Substitutions in an antibody Fv modelled against a DUF2019 protein

The starting design was an antibody Fv seated across a largely helical face of its target, a DUF2019 domain-containing protein from Bacillota. All structures and binding outcomes described here were computed predictions, and none was measured in the laboratory.

Target sequence: MNKDMIELIEEFIENAIIHGKATYDGDYKRGNKAGDKLFEICQMMKENIGLAQNMLDILLCNDEPNVKIWACSIALDMGYKVIEVEKMLRKLSEMPEIGILGFDAKMILETMDKL

Starting design: VH: EVQLVESGGGLIQPGGSLRLSCAASGLEVEFALMSWVRQAPGKGLEWVSVINFRGGTKYADSVKGRFTISRDNSKNTLYLQMNSLRAEDTAVYYCARRIIFGPSWGQGTLVTVSS VL: DIQMTQSPSSLSASVGDRVTITCQASQDIYKGLNWYQQKPGKAPKLLIYDAFFRGTGVPSRFSGSGSGTDFTFTISSLQPEDIATYYCQQSYSVRWTFGQGTRLEIK

Predicted complex (target, then binder):
Amino acid sequence: MNKDMIELIEEFIENAIIHGKATYDGDYKRGNKAGDKLFEICQMMKENIGLAQNMLDILLCNDEPNVKIWACSIALDMGYKVIEVEKMLRKLSEMPEIGILGFDAKMILETMDKL
Amino acid sequence: EVQLVESGGGLIQPGGSLRLSCAASGLEVEFALMSWVRQAPGKGLEWVSVINFRGGTKYADSVKGRFTISRDNSKNTLYLQMNSLRAEDTAVYYCARRIIFGPSWGQGTLVTVSS
Amino acid sequence: DIQMTQSPSSLSASVGDRVTITCQASQDIYKGLNWYQQKPGKAPKLLIYDAFFRGTGVPSRFSGSGSGTDFTFTISSLQPEDIATYYCQQSYSVRWTFGQGTRLEIK
């Protein structure tokens, strides 16, 4: 795993955690800054499928709920590991302790569920 | 970057049929929650229809039985088949993709239903 | 369907003014609310998602707040290019519903 990819993964994780905390406590300044960084990383991933898949293999295994939620959303956009992603999102959406992050998982699941 | 480009609008007589297309890039239509939204001249936005990953569909009551949403995954394109058109269907029709991090919209295509 | 009531329906303000628009949902939609700007002849542009996050490239003068049933959208210092109609939209369900819009004009 090269140094540039490791740094992108660490930035992704850090900013996803900050973004998740912001949705809880309403700190929109930190949350928006973290969101901007996440969107930048997501754009780099969409431009390089090999990089994206390598990063997602690590990010989808992270224990932090908001890291999983962001990673799952990107994976769905790319059609990558869709069955595994659906299972992760259902588990997250059923965890009452994650509150608003559980709502985020439910929103993603609407792309998967029968309407 | 995500781009959605609608086409197929035009002038049609009441009772006629028209098919709208929405060509997508930067996302996989197959794994997205795709919607049609319309706006009558000088009026607000009205949701029309949605299709999800599982092929589940829903329709606004005003179009149910007359409109059919569909997709062609090999062309990454969303469609709206409009039959039995009425004057009140006159609107700009937008396609949109719902995502957890804010929806993306196309530029719209005008449908005019007039004698 | 979830009813979205937006207020006011129109408003005039001067450049530099703080502008506030409100949106009320007919049921609890948590933070599942978006705000859009629409200029004549253009598609709606996402400004705020999940009640308070800015969309990509959206200036920091735009902000949102609220949860549950009551939501607020704010422009901290109105600019001439902000002349538009603004819509709230619940994204809690796949059957999207929109507020009726707020037409914003410069005095």

Residues are numbered sequentially along each chain, not by an antibody convention. Heavy CDR-H3 laid Phe101 against target Phe39, Trp70 and Ser73, while heavy Arg97 and Arg98 formed salt bridges with target Asp77 and Glu110. CDR-H1 lay near target Gly79, and CDR-H2 along the target's C-terminal end. Light CDR-L2 covered the helical surface from target His19 to Asn32, and CDR-L1 and CDR-L3 met at target Phe103. Each trial was made on, and compared with, the best design so far, called the parent sequence.

Trial 1. Heavy p.Phe31Tyr with light p.Lys31His and p.Ser91Val left predicted affinity about level, and the parent sequence stood. Heavy Tyr31 kept an aromatic ring against target Gly79 and Val82, and light His31 rested on target Ile100 as lysine had. Light residue 91 only grazed target Met107 in either form. The similar contacts were consistent with the similar outcome.

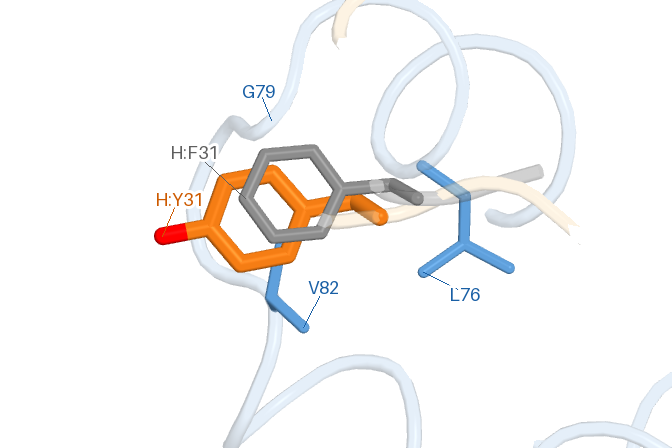
Heavy p.Phe31Tyr is shown with the old side chain in gray, the new one in orange, and target Leu76, Gly79 and Val82 in blue. Throughout, dashed lines are the polar contacts of just the one model drawn; some don't hold up in repeat predictions, and the text doesn't count them.

Trial 2. With light p.Ser93Asn and p.Val94Lys, the modelled interface deteriorated sharply, and both were discarded. In CDR-L3, Val94 had packed against target Glu110 and Leu115, while light Ser93 scarcely reached the glutamate. The variant could not be placed reliably. Lysine might have paired with the acid, but perhaps suited the nonpolar leucine poorly; its effect was not isolated.

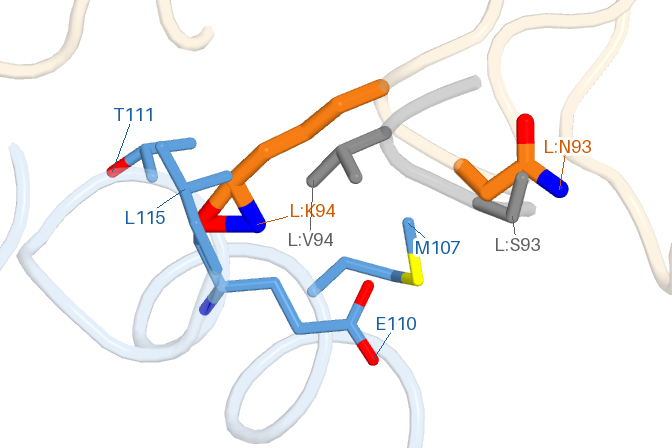
Light p.Val94Lys and p.Ser93Asn are shown with target Met107, Glu110, Thr111 and Leu115.

Trial 3. Light p.Phe53Ile came out far behind in the prediction and was dropped. The CDR-L2 phenylalanine had covered target His19, Ala22, Thr23 and Gly31, whereas isoleucine gave no dependable binding arrangement. Both side chains are hydrophobic, so this patch of mostly small residues probably favored the shape of a broad, flat ring.

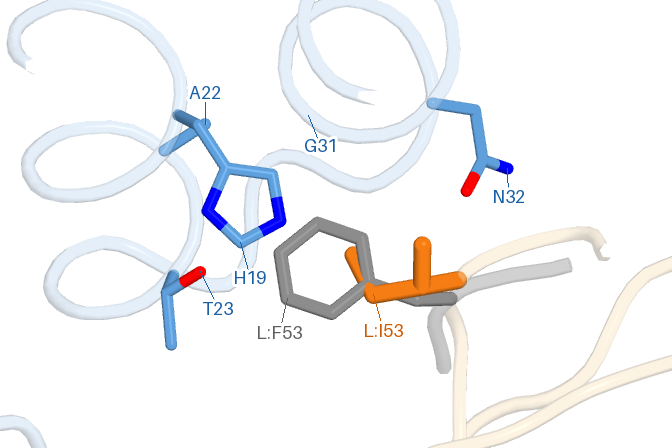
Light p.Phe53Ile is shown with target His19, Ala22, Thr23 and Gly31.

Trial 4. Heavy p.Arg54Lys and p.Arg98Tyr with light p.Ser91Ile made little difference to predicted affinity and were not retained. Heavy Lys54 preserved the salt bridge to target Glu86 and the packing on Met112, but lost the hydrogen bond to that methionine's backbone. Heavy Tyr98 stayed on target Met107 and exchanged the Glu110 salt bridge for packing on Thr111, which may have compensated. Light residue 91 remained marginal.

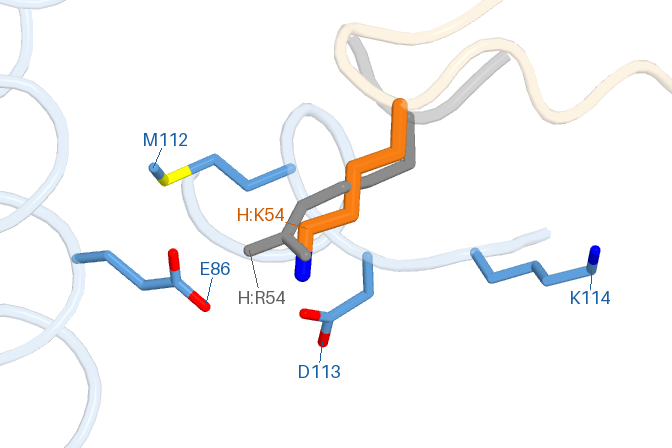
Heavy p.Arg54Lys is shown with target Glu86, Met112 and Asp113.

Trial 5. After heavy p.Asn52Trp and p.Lys58Trp with light p.Phe53Leu, predicted affinity fell steeply, and the parent sequence was kept. Heavy Asn52 had hydrogen-bonded to the backbone of target Asp113 and, like heavy Lys58, touched target Leu115. No reliable complex emerged. Two tryptophans may have crowded CDR-H2, although losing the light Phe53 ring could have sufficed.

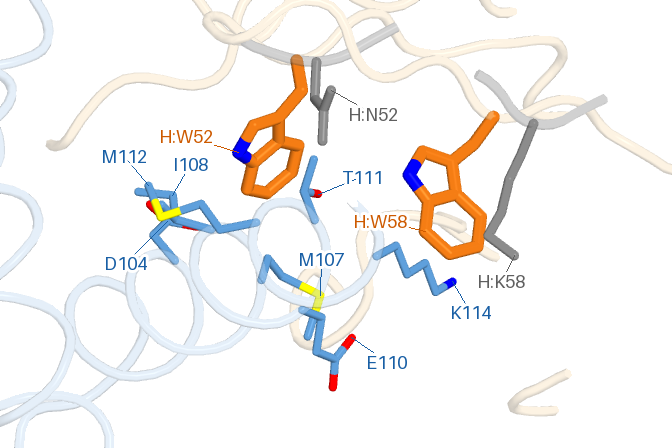
Heavy p.Asn52Trp and p.Lys58Trp are shown with target Met107, Glu110, Thr111 and Met112.

Trial 6. Heavy p.Phe31Ile and light p.Ser91Val put the design far behind in the prediction and were rejected. The Fv no longer had a well-defined position on the target. Because light Val91 had been tolerated in trial 1, suspicion fell on replacing the heavy-chain ring over target Gly79 and Val82 with a branched side chain.

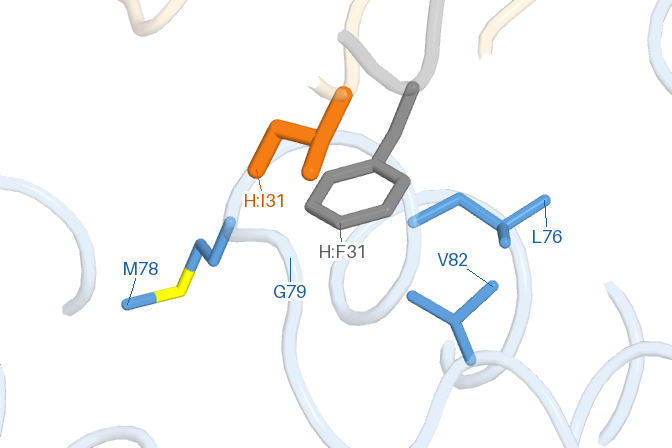
Heavy p.Phe31Ile is shown with target Leu76, Met78, Gly79 and Val82.

Trial 7. Heavy p.Leu33His came out about even in the prediction and was not adopted. This CDR-H1 position shifted its packing from target Thr111 to Met107 and Ile108. Meanwhile heavy Glu28, Asn52 and Phe53 lost hydrogen bonds to the target backbone, so gains and losses may have cancelled.

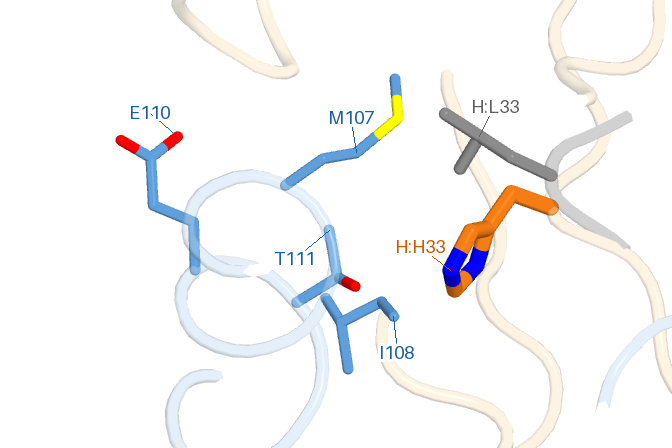
Heavy p.Leu33His is shown with target Met107, Ile108 and Thr111.

Trial 8. With heavy p.Phe31Ser and p.Arg54Lys and light p.Ser91Asp, predicted affinity fell, and none was kept. Heavy Ser31 gave up the packing on target Gly79 and Val82 and merely brushed Leu76 and Asp77. Heavy Lys54 still paired with target Glu86, but heavy Arg98 lost its salt bridge to target Glu110. Either the missing ring or the new light-chain charge near target Met107 could have contributed.

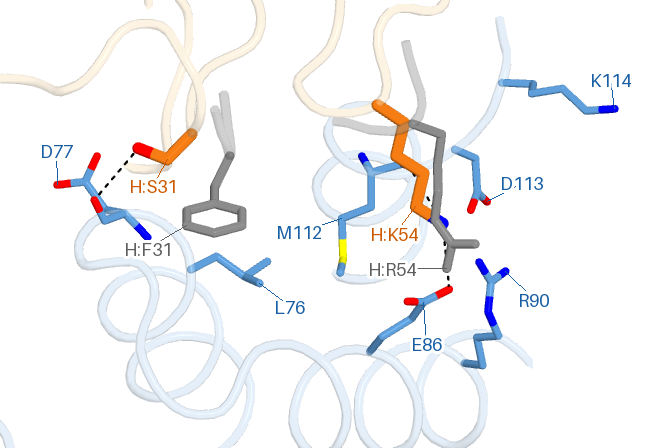
Heavy p.Arg54Lys and p.Phe31Ser are shown with target Leu76, Asp77, Glu86 and Met112.

Trial 9. Light p.Val94Gly caused the modelled interface to deteriorate severely and was discarded. It removed the side chain that had met target Glu110 and Leu115, and the placement of the Fv became uncertain. Lost packing, a more flexible loop, or both were plausible causes. As a single substitution, it supported the role for valine suspected in trial 2.

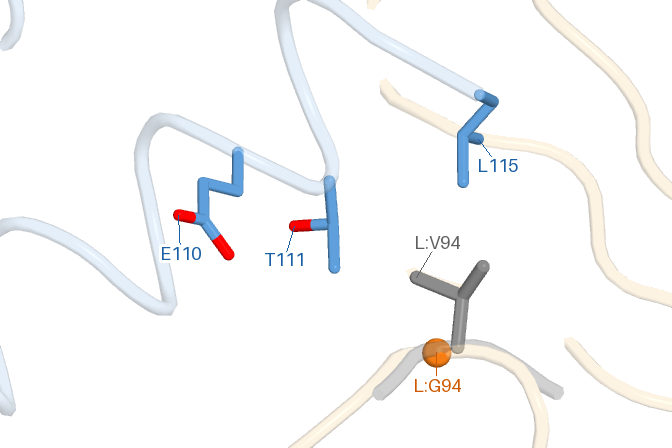
Light p.Val94Gly is shown with target Glu110, Thr111 and Leu115.

Trial 10. Heavy p.Gly26Gln and p.Asn52Lys left predicted affinity essentially unchanged, so the parent sequence remained. Heavy Gln26 found no lasting partner. Heavy Lys52 traded the hydrogen bond to target Asp113 for a salt bridge and a backbone hydrogen bond at Glu110. Losses elsewhere, including the hydrogen bond from heavy Arg54 to target Met112, may have offset the new charge pair.

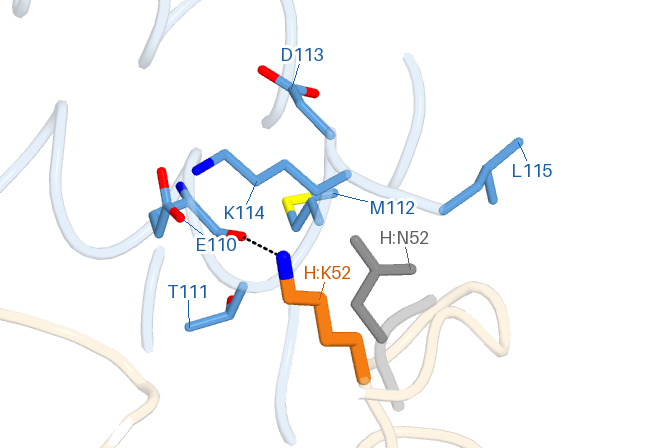
Heavy p.Asn52Lys is shown with target Glu110, Thr111, Asp113 and Leu115.

Trial 11. Heavy p.Lys58Tyr and p.Phe101Leu with light p.Ser93Phe came out far behind in the prediction and were set aside. Heavy Phe101 had lain against target Phe39, Trp70 and Ser73, an aromatic site that leucine might fill less well. However, the variant yielded no trustworthy geometry, and the new rings near target Leu115 and Glu110 could also have been responsible.

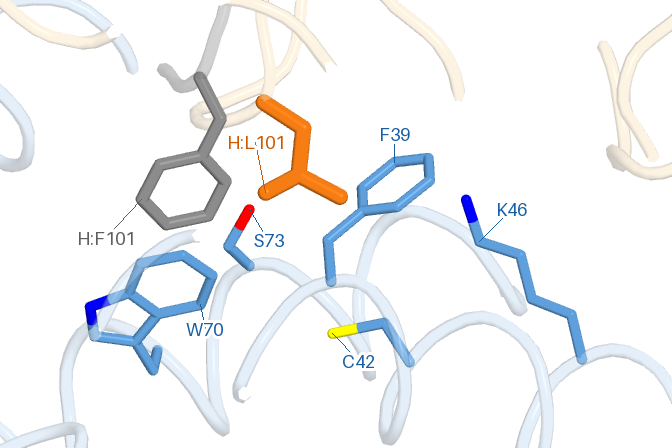
Heavy p.Phe101Leu is shown with target Phe39, Cys42, Trp70 and Ser73.

Trial 12. Light p.Phe53Asn lowered predicted affinity and was not retained. Asparagine hydrogen-bonded to target His19 but gave up the ring's broad packing, and heavy Arg98 lost its salt bridge to target Glu110. A polar contact apparently could not replace the ring, although asparagine fared less badly than isoleucine had.

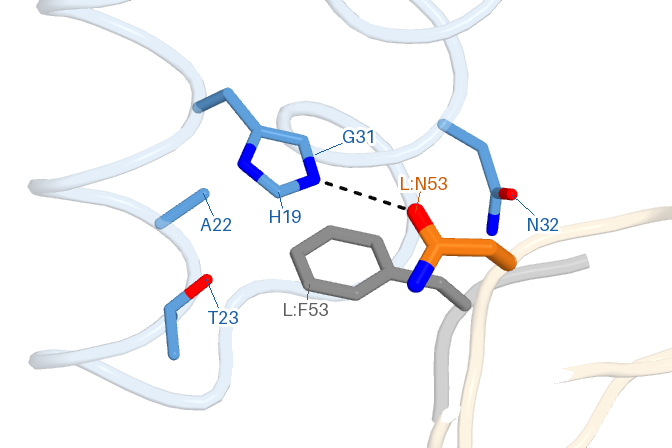
Light p.Phe53Asn is shown with target His19, Ala22, Thr23 and Gly31.

Trial 13. With light p.Tyr30Ile, the modelled interface improved, and the variant became the parent sequence. The CDR-L1 tyrosine had packed against target Phe103 alone, whereas isoleucine engaged target Ile100 as well. A compact, branched hydrocarbon probably fitted these neighboring nonpolar residues more closely than the ring had.

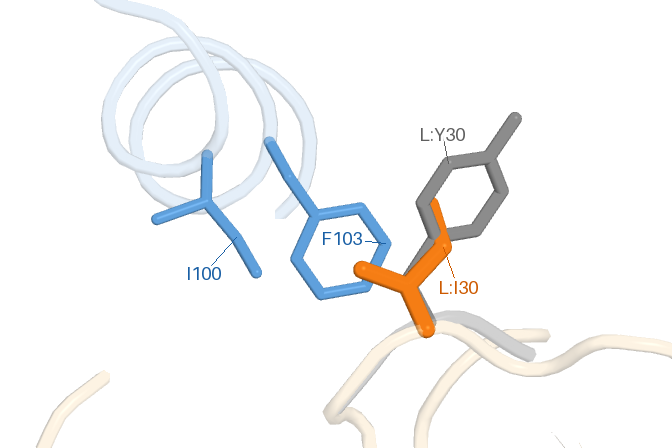
Light p.Tyr30Ile is shown with target Ile100 and Phe103.

Trial 14. Heavy p.Glu28Val and p.Phe31Tyr with light p.Phe52Ser came out ahead in the prediction, and all were carried forward. Heavy Val28 kept the main-chain hydrogen bond to target Asp77, added packing on Met78 and removed a negative charge near that aspartate. Heavy Tyr31 held the same contacts as before. Light Ser52 touched target Tyr28, as phenylalanine had in the parent sequence. Valine offered the clearest explanation, but was not tested alone.

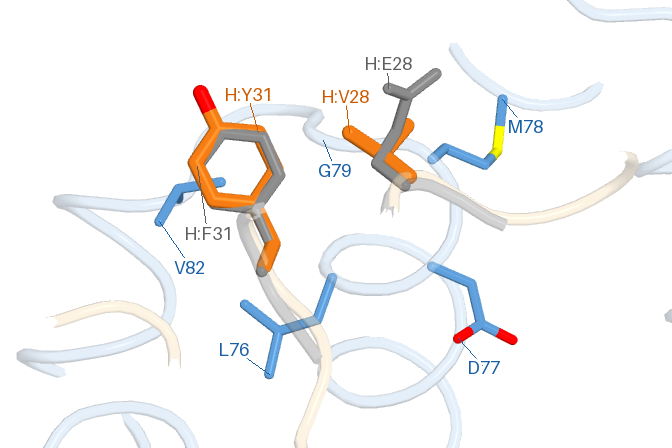
Heavy p.Phe31Tyr and p.Glu28Val are shown with target Asp77, Met78, Gly79 and Val82.

Trial 15. After heavy p.Phe53Gly and light p.Gly32Ala, predicted affinity rose greatly, giving a new parent sequence. Heavy Gly53 lost the packing on target Met112 but kept the main-chain hydrogen bond to Thr111. Light Ala32 brought a methyl group onto target Phe103, where glycine had made no stable contact, and heavy Arg98 gained a hydrogen bond to the backbone of target Met107. Trimming one loop and filling out another may have let the Fv settle better, though the contributions could not be separated.

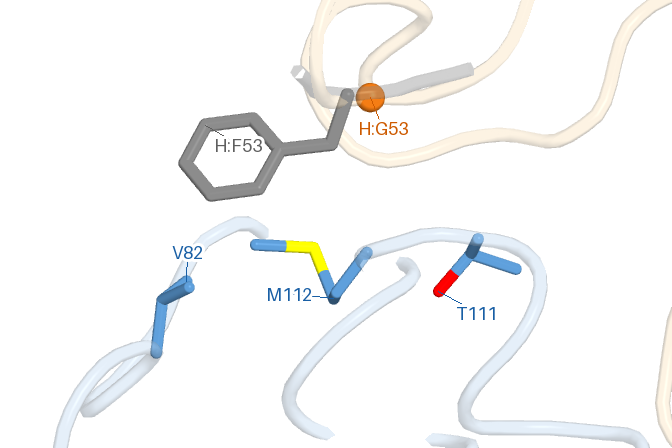
Heavy p.Phe53Gly is shown with target Val82, Thr111 and Met112.

Trial 16. With heavy p.Leu27Ile and p.Tyr31Ser and light p.Tyr49Phe, the modelled interface deteriorated greatly, and all were rejected. Heavy Ile27 made fuller contact with target Asp77, but heavy Ser31 exchanged packing on target Gly79 and Val82 for a hydrogen bond to the Leu76 backbone. In the light framework, Phe49 lacked the hydroxyl for bonding to target His19 and lay against Phe39 instead. Either loss could have mattered, and removing the ring at heavy 31 had accompanied setbacks before.

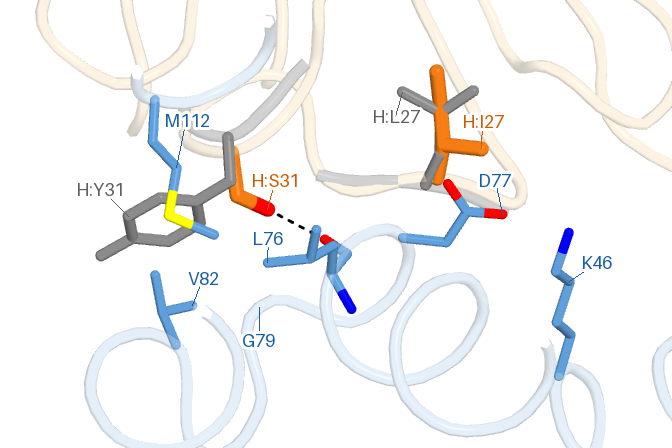
Heavy p.Tyr31Ser and p.Leu27Ile are shown with target Leu76, Asp77, Gly79 and Val82.

Trial 17. Heavy p.Ile100Leu and light p.Ser52Phe came out behind in the prediction and were dropped. Heavy Leu100 retained target Ile69, Trp70 and Ser73 and also reached Asp104 and Ile108, while light Phe52 added a backbone hydrogen bond to target Asn32. These gains did not explain the result. A possible cost lay next door, where heavy Phe101 lost contact with target Leu38 and Cys42.

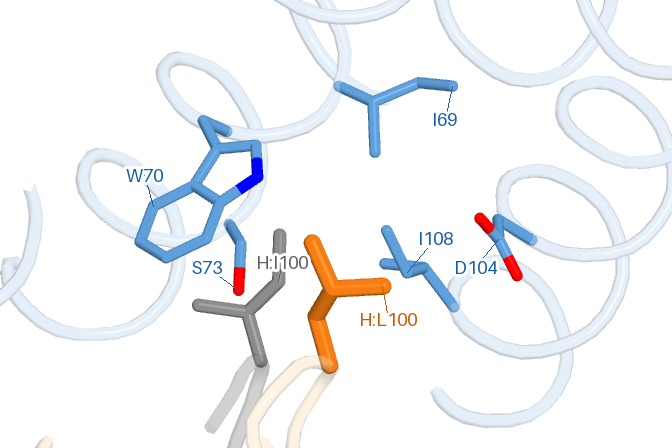
Heavy p.Ile100Leu is shown with target Ile69, Trp70, Ser73, Asp104 and Ile108.

Trial 18. Light p.Thr56Val left predicted affinity about where it was, and the parent sequence stood. Both of these similarly shaped side chains rested on target Phe39, suggesting that the hydroxyl at this CDR-L2 position mattered little.

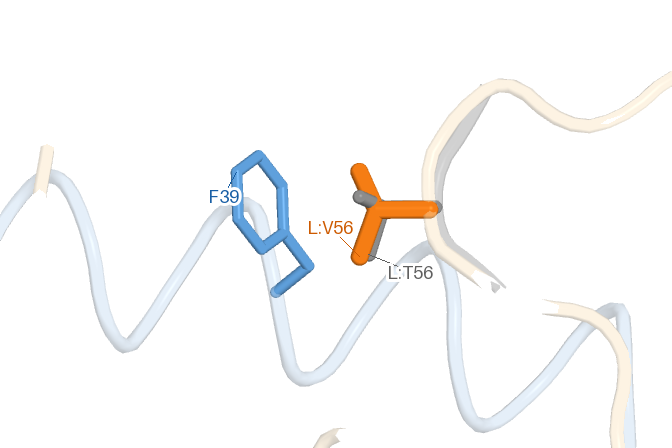
Light p.Thr56Val is shown with target Phe39.

The best design was the one from trial 15, which came out far ahead of the start in the prediction and had a confidently modelled interface. It carried heavy p.Glu28Val, p.Phe31Tyr and p.Phe53Gly, and light p.Tyr30Ile, p.Gly32Ala and p.Phe52Ser.

Final design: VH: EVQLVESGGGLIQPGGSLRLSCAASGLVVEYALMSWVRQAPGKGLEWVSVINGRGGTKYADSVKGRFTISRDNSKNTLYLQMNSLRAEDTAVYYCARRIIFGPSWGQGTLVTVSS VL: DIQMTQSPSSLSASVGDRVTITCQASQDIIKALNWYQQKPGKAPKLLIYDASFRGTGVPSRFSGSGSGTDFTFTISSLQPEDIATYYCQQSYSVRWTFGQGTRLEIK

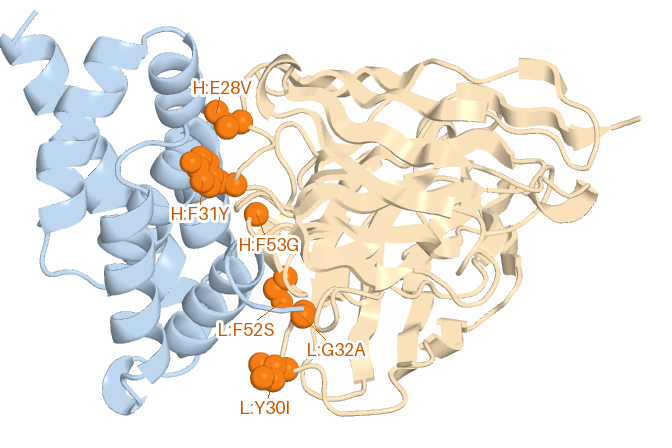
The final complex is shown with the target in pale blue, the binder in pale orange, and side chains that differ from the start as orange spheres.

Against this target, the predictions favored nonpolar side chains matched in shape to each patch. Single substitutions gave the firmest evidence: phenylalanine at light 53 over target His19, Ala22, Thr23 and Gly31; valine at light 94 against target Glu110 and Leu115; and isoleucine at light 30 against target Ile100 and Phe103. Combined substitutions suggested aromatic rings at heavy 31 and 101, valine at heavy 28 beside target Met78, and glycine at heavy 53 together with alanine at light 32. Heavy Arg54, Arg97 and Arg98 paired with target Glu86, Asp77 and Glu110, although lysine at heavy 54 with tyrosine at heavy 98 was tolerated.

The predictions disfavored replacing the ring at light 53 or stripping the side chain from light 94 and, less certainly, removing the rings at heavy 31 and 101 or adding bulky aromatics at heavy 52 and 58. New contacts brought no predicted gain in several variants that gave up established ones elsewhere.